A binder for this site on a single-stranded DNA-binding protein from the Terrabacteria group faced a mixed chemical problem. Greasy side chains lay along strands whose backbone offered hydrogen-bonding groups, and both acids and bases stood nearby. Covering such a surface means shielding hydrocarbon from water without stranding polar groups or crowding like charges. All structures and binding outcomes described here were computed, and none was measured.

The target sequence was: MLNKVILIGRLTRDPDYRSTPSNVSVCTFTLAVDRNFTNQQGEREADFIPIVTWRNLADTCHRYLSKGRLVAVSGRLQTRSYEGNDGQKRYVTEVVADEVRFLERSTTSTQGEGFPHNPAGSSPAPGFEPIDEEDDELPF

The starting design, a helical minibinder of 70 residues, was: SYSDEEIREAQYYFTLFIVKYNERMEEQGIEEISEELVEKAIDKLFDAMENGQLNEEAVDKVLDELFAAQ

Computed backbone of the complex, before any changes:
């Protein structure tokens, strides 16, 4: 069975970056992904999906991503469990990313050349004029 | 840049691709297609999105090409 997830959404906050004891980079962030329907009050709801990136992809995401950026993530769904502080078993579902595509131009320190796609198969958005970042106001 | 509506429409068609992919896998009794071929199919969908051509016909075409190549 195919375990492939393709999500398009915006970061809810800046990514969290760290190294493991084995010096493996990991970068995590949460995507807000709009649902394709509205509730009875006419409001669009969102799903909040945890994304995990590793190695070179993690370094790229840490460098170029920030709260509110629009990305496309492709990867696989994984579940894991852990014990909470109250002793209860808790489950987390997350997407382990194979690829992250930057769908909008960054307005930060990478502004010059730097709208690179991730080395893991992302490519720069071609031919895109600088956009007014105020039009990219984010749901959070 | 994409509008919120364009983003939601794109998400719909990427989801449709996955649903139809799994339906064809079951119908044809295929258990796995190489990751390389699937990634190329996904790239075609993103190309269609960038050109404003992502729709159900584009999804079906990409699926036809994917399953013909596997």
């Amino acid at each position: 069975m195919l375990n492939k997830v393709i999500l398009i959404g915006r970061l809810t906050r800046d990514p969290d970056y760290r190294s493991t004891p084995s010096n493996v980079s990991v970068c995590t962030f949460t995507l807000a992904v709009d649902r394709n329907f509205t509730n009875q009050q006419g409001e669009r709801e969102a799903d909040f999906i945890p994304i995990v990136t590793w190695r070179n992809l993690a370094d790229t995401c840490h460098r170029y991503l920030s709260k509110g950026r629009l990305v496309a993530v492709s990867g696989r769904l994984q579940t894991r469990s852990y014990e909470g502080n109250d002793g209860q078993k808790r489950y987390v579902t997350e997407v382990v990313a194979d690829e992250v595509r930057f769908l909008e131009r960054s307005t930060t320190s990478t502004q010059g050349e730097g709208f690179p796609h991730n080395p893991a198969g992302s490519s720069p958005a071609p031919g895109f004029e600088p956009i007014d970042e105020e039009d990219d106001e984010l749901p959070f | 840049s994409y509008s919120d509506e364009e983003i939601r429409e794109a998400q719909y068609y990427f989801t449709l691709f996955i649903v139809k992919y799994n339906e064809r896998m079951e119908e044809q009794g295929i258990e796995e297609i190489s990751e390389e071929l699937v990634e190329k199919a996904i790239d075609k969908l993103f190309d269609a999105m960038e050109n404003g051509q992502l729709n159900e016909e584009a999804v079906d075409k990409v699926l036809d090409e994917l399953f013909a190549a596997q």

In the starting model, the binder's first helix laid I7, F14 and I18 across a patch formed by target K4, I6, I8 and L70, while binder Q11 hydrogen-bonded to the target backbone. The second helix added I42, F46 and M49. At the margins, binder R8 paired with target D34, and binder D43 with target R101.

The first design combined F14N, Y21H and D43Y, a change predicted to reduce affinity. Binder F14 had covered target I6 and I8, Y21 had leaned on target L2, and D43 had formed its salt bridge despite lying near the acidic target E99. The variant could not be placed reliably on the target. Losing nonpolar cover and an ion pair could each have been costly, but their effects were not separable, and the starting design was kept.

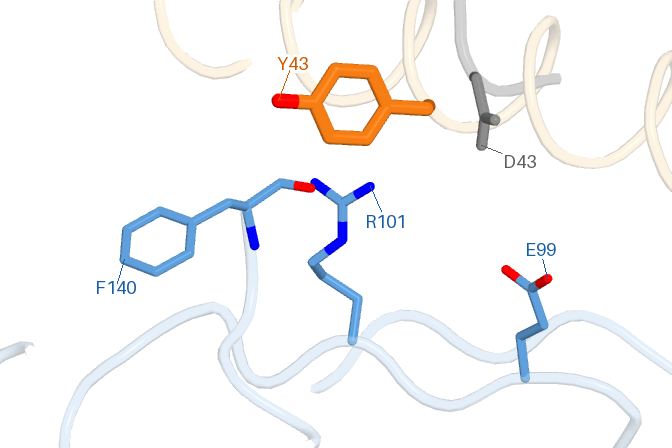
D43Y is shown with target E99, R101 and F140, with the old side chain in gray, the new one in orange and target residues in blue. Throughout, dashed lines are the polar contacts of just the one model drawn; the text counts only contacts that most of the models share.

Introduced together, E6D, I7M and Y12F gave a compromised predicted affinity. Binder E6 had no lasting partner and Y12 only grazed target N36, whereas I7 rested against target I8 and L70. No dependable binding geometry emerged. Exchanging branched isoleucine for flexible methionine may have loosened that fit, although the other replacements could have contributed.

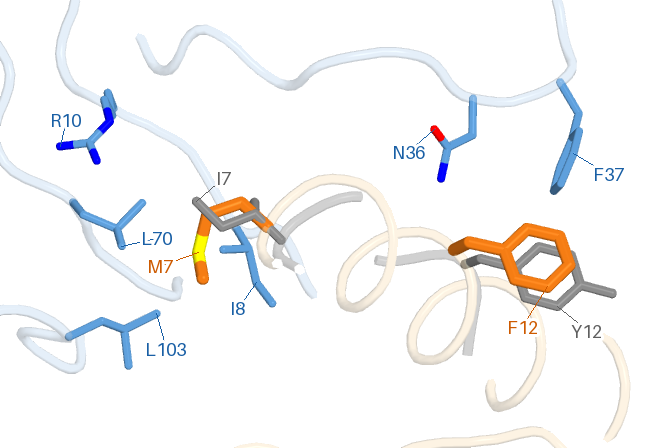
I7M and Y12F are shown with nearby target residues, including I8, N36 and L70.

S1F with Q11M was expected to weaken the complex. Binder S1 had scarcely reached target E104, but Q11 had touched target V33 and hydrogen-bonded to the backbone of target I6 and I8. The variant's position on the target was uncertain. Methionine resembles glutamine in size but lacks its amide, so the loss of backbone pairing was a plausible cause, though not an isolated one.

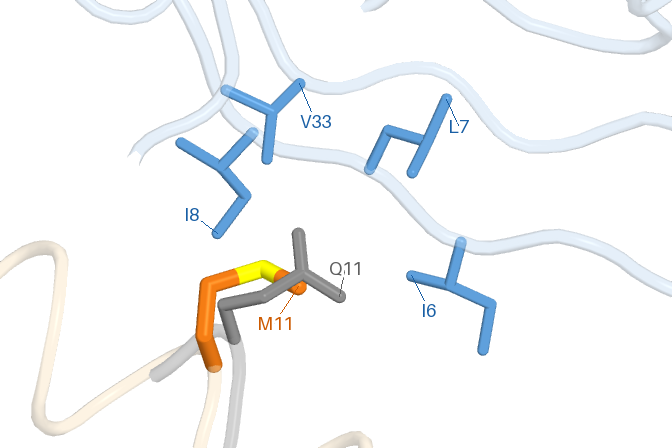
Q11M is shown with target I6, L7, I8 and V33.

E50R and N51R, applied together, yielded a tighter binder in the model. Neither position, both in the second helix, held a steady target contact before or after. Elsewhere, binder F17 met target I6, and binder E39 gained a salt bridge to target K4 and a hydrogen bond to target S74. Binder D43 no longer lay close to target E99, while I42 lost touch with target K4 and M49 with target I8. The benefit appeared indirect, perhaps reflecting the more positive charge of the binder. This became the best design so far, and both arginines were carried forward.

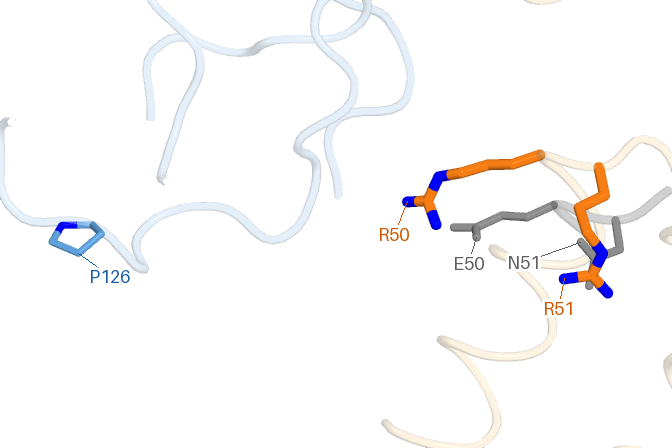
E50R and N51R are shown with target P126.

A design bearing Q11I and I42Y was likely a far poorer binder than the best design so far. Binder Q11 had been bonded to the target backbone, and I42 had sat against target I6 and R101. The model found no convincing arrangement for the variant. Isoleucine, like methionine before it, could not supply the side-chain hydrogen bonds at position 11, and tyrosine may have been too bulky at position 42.

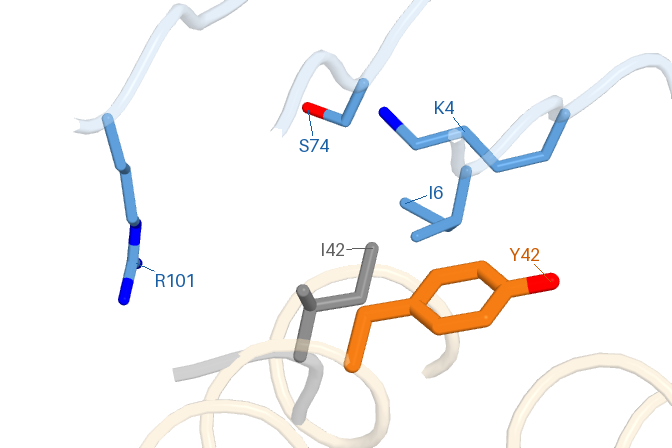
I42Y is shown with target K4, I6, S74 and R101.

The N55T replacement was predicted to be affinity-neutral. This binder loop position made no persistent contact with the target as either asparagine or threonine. One small polar residue apparently served as well as another, and N55 was retained.

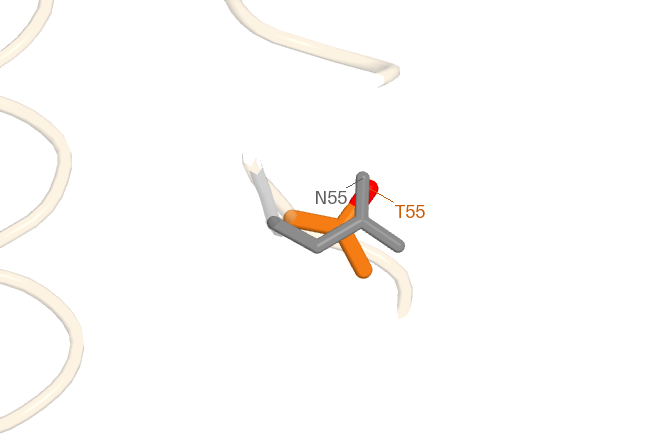
N55T is shown, with no target residue close enough to be drawn.

With I18D, the computed affinity was compromised. In the first helix, binder I18 had nestled against target K4 and I6, and the aspartate variant had no well-defined placement. An acid might seem a natural partner for lysine, but lysine also has a long hydrocarbon stem. The result suggested that this spot needed nonpolar cover, and that a carboxylate was poorly suited to lying beside target I6.

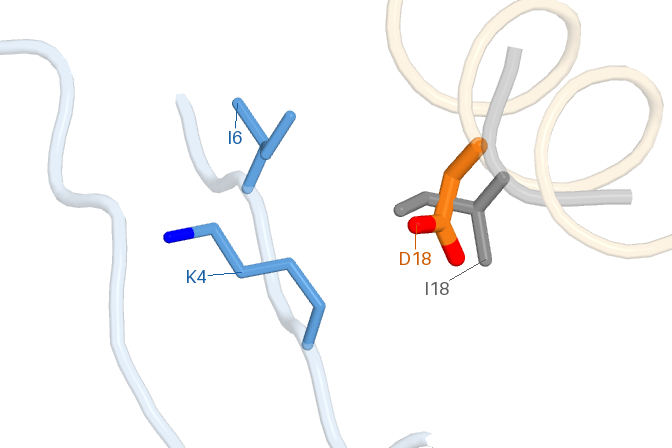
I18D is shown with target K4 and I6.

Y21T was expected to strengthen the complex greatly. The tyrosine in the binder's first helix had rested on target L2, which threonine only brushed. However, the binder shifted its pose: N22 reached target M1 and hydrogen-bonded to the backbone of target L2, and binder V38 closed against L2 as well. Binder F17 gave up its contact with target I6. The large ring had probably kept the target's N-terminus from settling against these neighbors, so giving up a direct contact allowed a better overall fit. T21 was carried forward in the new best design so far.

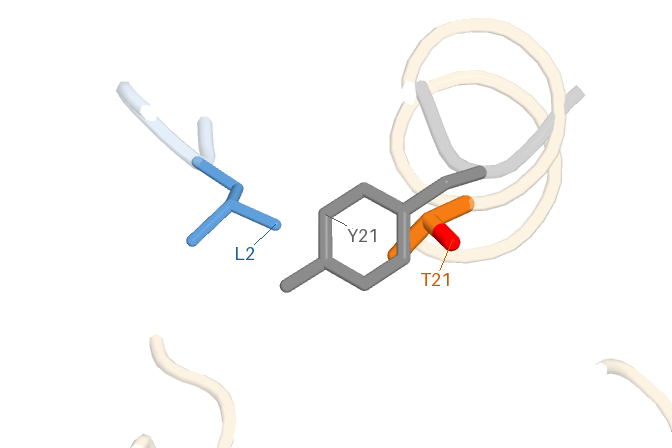
Y21T is shown with target L2.

E26K, I33T and R50Q together yielded a binder predicted to be equivalent to the best design so far. Binder position 26 lost a faint contact with target M1, loop position 33 still skimmed target L2, and position 50 remained unengaged. Binder E39 lost a salt bridge that it had been making with target R101, at no evident net cost. These peripheral positions seemed tolerant, and the replacements were not kept.

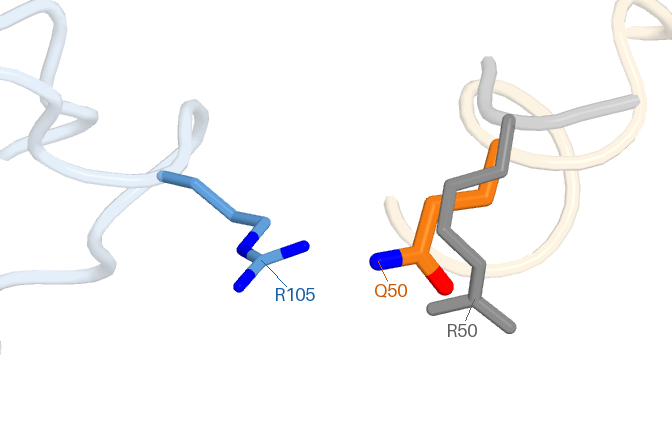
R50Q is shown with target R105.

The design with N22W, I33Y and V38L was likely a much poorer binder. Binder W22 still touched target L2, but lacked the backbone hydrogen bond and the contact with target M1 that asparagine had made. Binder Y33 pressed more fully on L2, while L38 met target K4 instead. Farther away, binder Q11 gained contact with target I8 but lost its hydrogen bond to target I6, and binder R8 lost packing against target D34. Three larger side chains around the target's N-terminus may have overfilled the space and disturbed the rest of the interface.

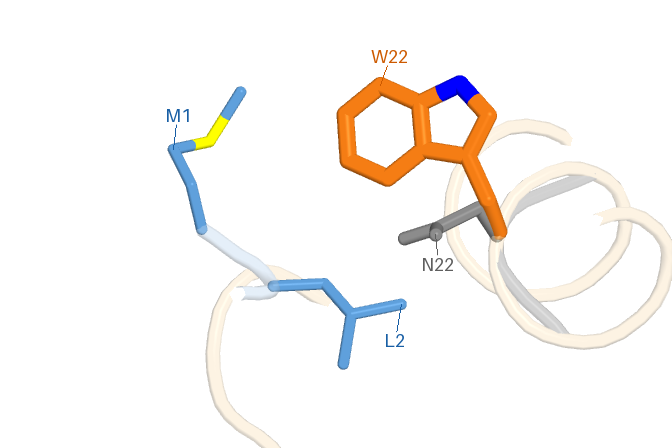
N22W is shown with target M1 and L2, with the old binder laid onto the new pose.

I18L alone was an affinity-reducing replacement in the model. Leucine touched the same target residues, K4 and I6, yet binder N22 and V38 lost their packing against target L2, and binder F46 lost its contact with target I6. The two isomers differ in where they branch. Taken with I18D, this implied that position 18 needed the shape of isoleucine as well as its hydrophobicity, perhaps to keep its neighbors seated.

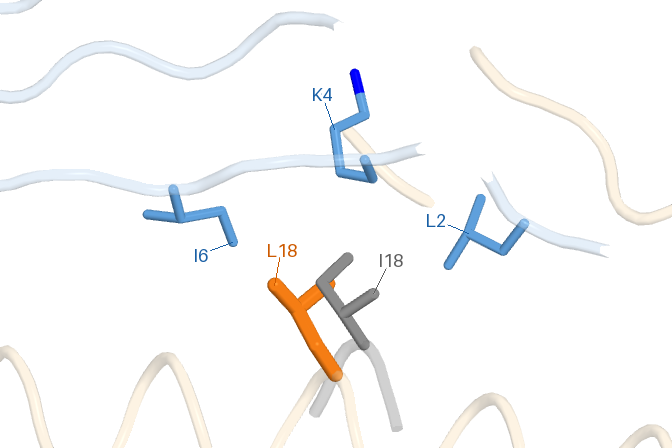
I18L is shown with target L2, K4 and I6.

When E26R was introduced, predicted affinity was conserved. Both side chains, late in the binder's first helix, made only glancing contact with target M1. Reversing the charge there apparently mattered little, and the best design so far stood.

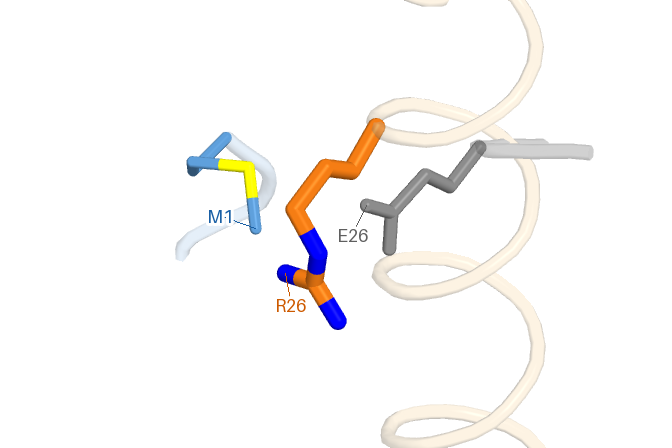
E26R is shown with target M1.

D60N was expected to leave the complex unchanged. Position 60 lay in the binder's third helix and had no steady target partner in either form. Removing a charge away from the interface offered no evident advantage, so D60 stayed.

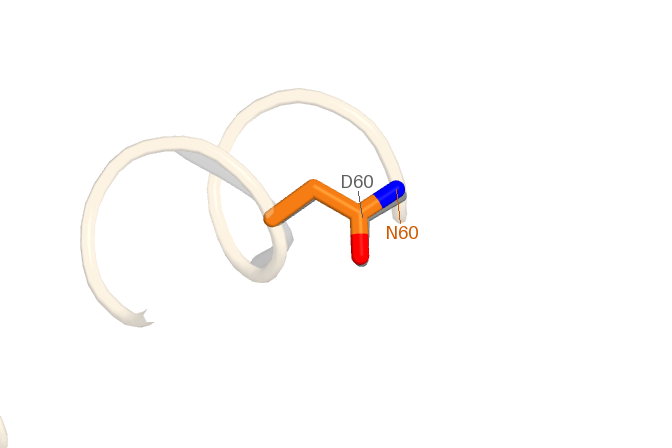
D60N is shown, with no target residue close enough to be drawn.

N22L with E31D yielded a far looser binder in the calculation. Binder L22 kept contact with target L2 but lost both the hydrogen bond to its backbone and the contact with target M1. Binder V38 also came away from L2. In the binder's loop, D31 formed a backbone-to-backbone hydrogen bond with target M1, and binder F46 reached target I8, but these gains did not compensate. As with tryptophan, the likely difficulty at position 22 was the missing amide, although neither replacement was tested alone.

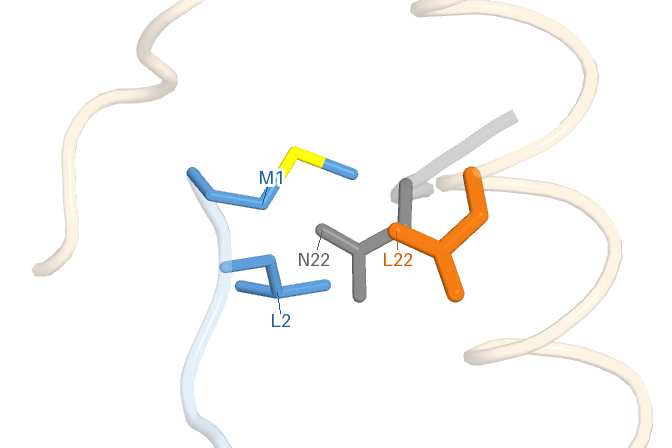
N22L is shown with target M1 and L2.

The combination of E26R, E39D and R50Y was likely a better binder than the best design so far. In the second helix, binder E39 had formed salt bridges with target K4 and R101 and a hydrogen bond with target S74, but had also approached the acidic target D98 and E99. The shorter D39 kept the bridge to K4 and remained near D98, while giving up S74, R101 and E99. Neither R26 nor Y50 held a steady contact. Relief of repulsion from E99 may have outweighed the lost bonds. E26R had been neutral alone, but the contributions of E39D and R50Y were not separated. All three were carried forward.

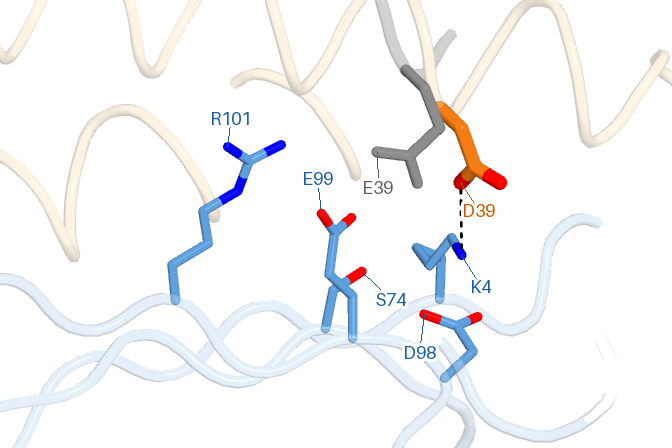
E39D is shown with target K4, S74, D98, E99 and R101.

Y2F, I18L and K44R together were predicted to reduce affinity sharply. Binder Y2 had lightly touched target L70 and L103, whereas F2 settled on L103. Position 44 had no stable partner in either form, and L18 still met target K4 and I6. The pose shifted, and binder Y50 gained a hydrogen bond to the backbone of target F102. However, binder N22 and V38 lost their hold on target L2, including the hydrogen bond from N22. This resembled the disturbance seen with I18L alone, and the design was set aside.

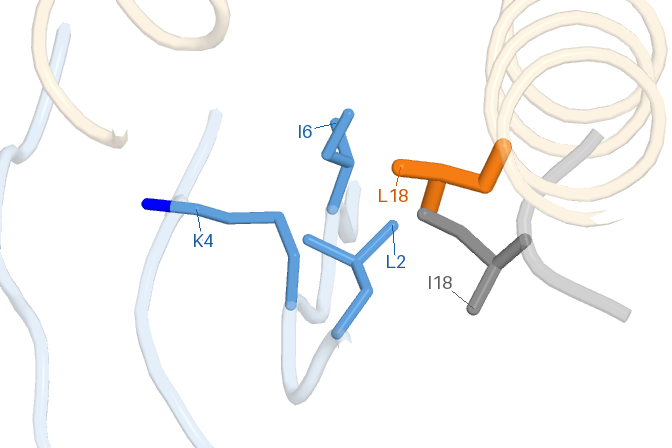
I18L is shown with target L2, K4 and I6.

With only Y2F and K44R introduced, modelled affinity was conserved. Binder F2 again lay against target L103, and R44 remained unengaged. The closer contact near the binder's N-terminus brought no net gain, so neither replacement was kept. The comparison pointed to I18L as necessary for the preceding loss.

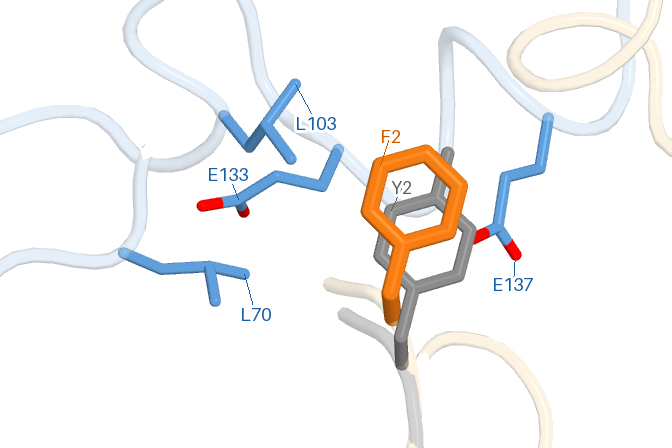
Y2F is shown with target L70, L103, E133 and E137.

Y2F paired with I18L was expected to weaken the complex. Binder F2 touched target L103 and L18 touched target K4 and I6, but binder N22 again lost its packing and hydrogen bond with target L2. Every design containing leucine at position 18 had thus loosened the grip on L2, a cost that its immediate contacts concealed. The contacts did not establish why the loss had been greater with K44R also present.

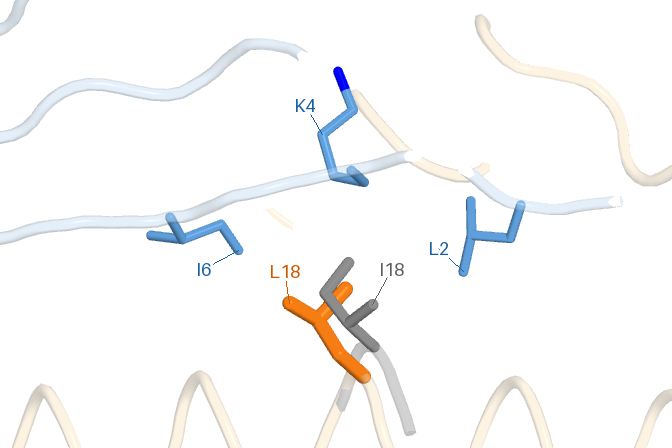
I18L is shown with target L2, K4 and I6.

The best design overall carried Y21T, E26R, E39D, E50Y and N51R relative to the start. It had a confidently modelled interface and was predicted to bind far better than the starting design.

Its sequence was: SYSDEEIREAQYYFTLFIVKTNERMREQGIEEISEELVDKAIDKLFDAMYRGQLNEEAVDKVLDELFAAQ

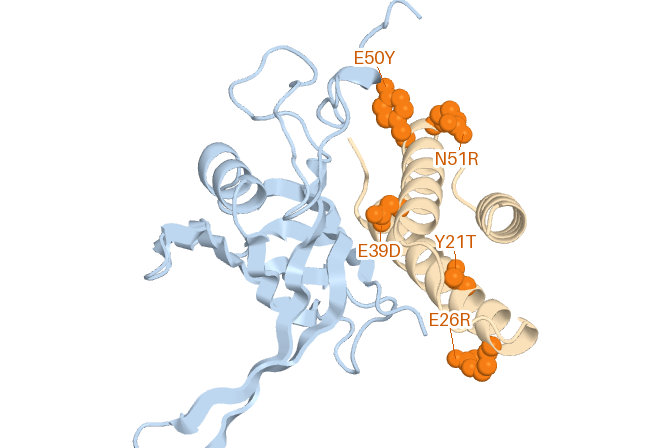
The whole final complex is shown with the target in pale blue, the binder in pale orange and the side chains that differ from the start as orange spheres.

The predictions favored a binder that covered target I6 and I8 with closely fitted nonpolar side chains, supplied by binder I7, F14, I18, I42, F46 and M49. The clearest evidence was at position 18, where isoleucine outperformed both an acid and its own isomer. Binder Q11 and N22 anchored this surface with amides bonded to the target backbone, and every design that replaced either fared worse, though always alongside other replacements. Around target M1 and L2, the models favored a small threonine at binder position 21, with N22, I33 and V38 enclosing L2.

At the margins, the favored design paired binder R8 with target D34, binder D43 with target R101, and a short acid at binder position 39 with target K4. Binder positions 26, 55 and 60 tolerated the replacements tried. The predictions argued against trading the backbone-binding amides for hydrophobic groups, adding bulk around target L2, or altering the shape of I18, and more tentatively against extending an acid toward target E99.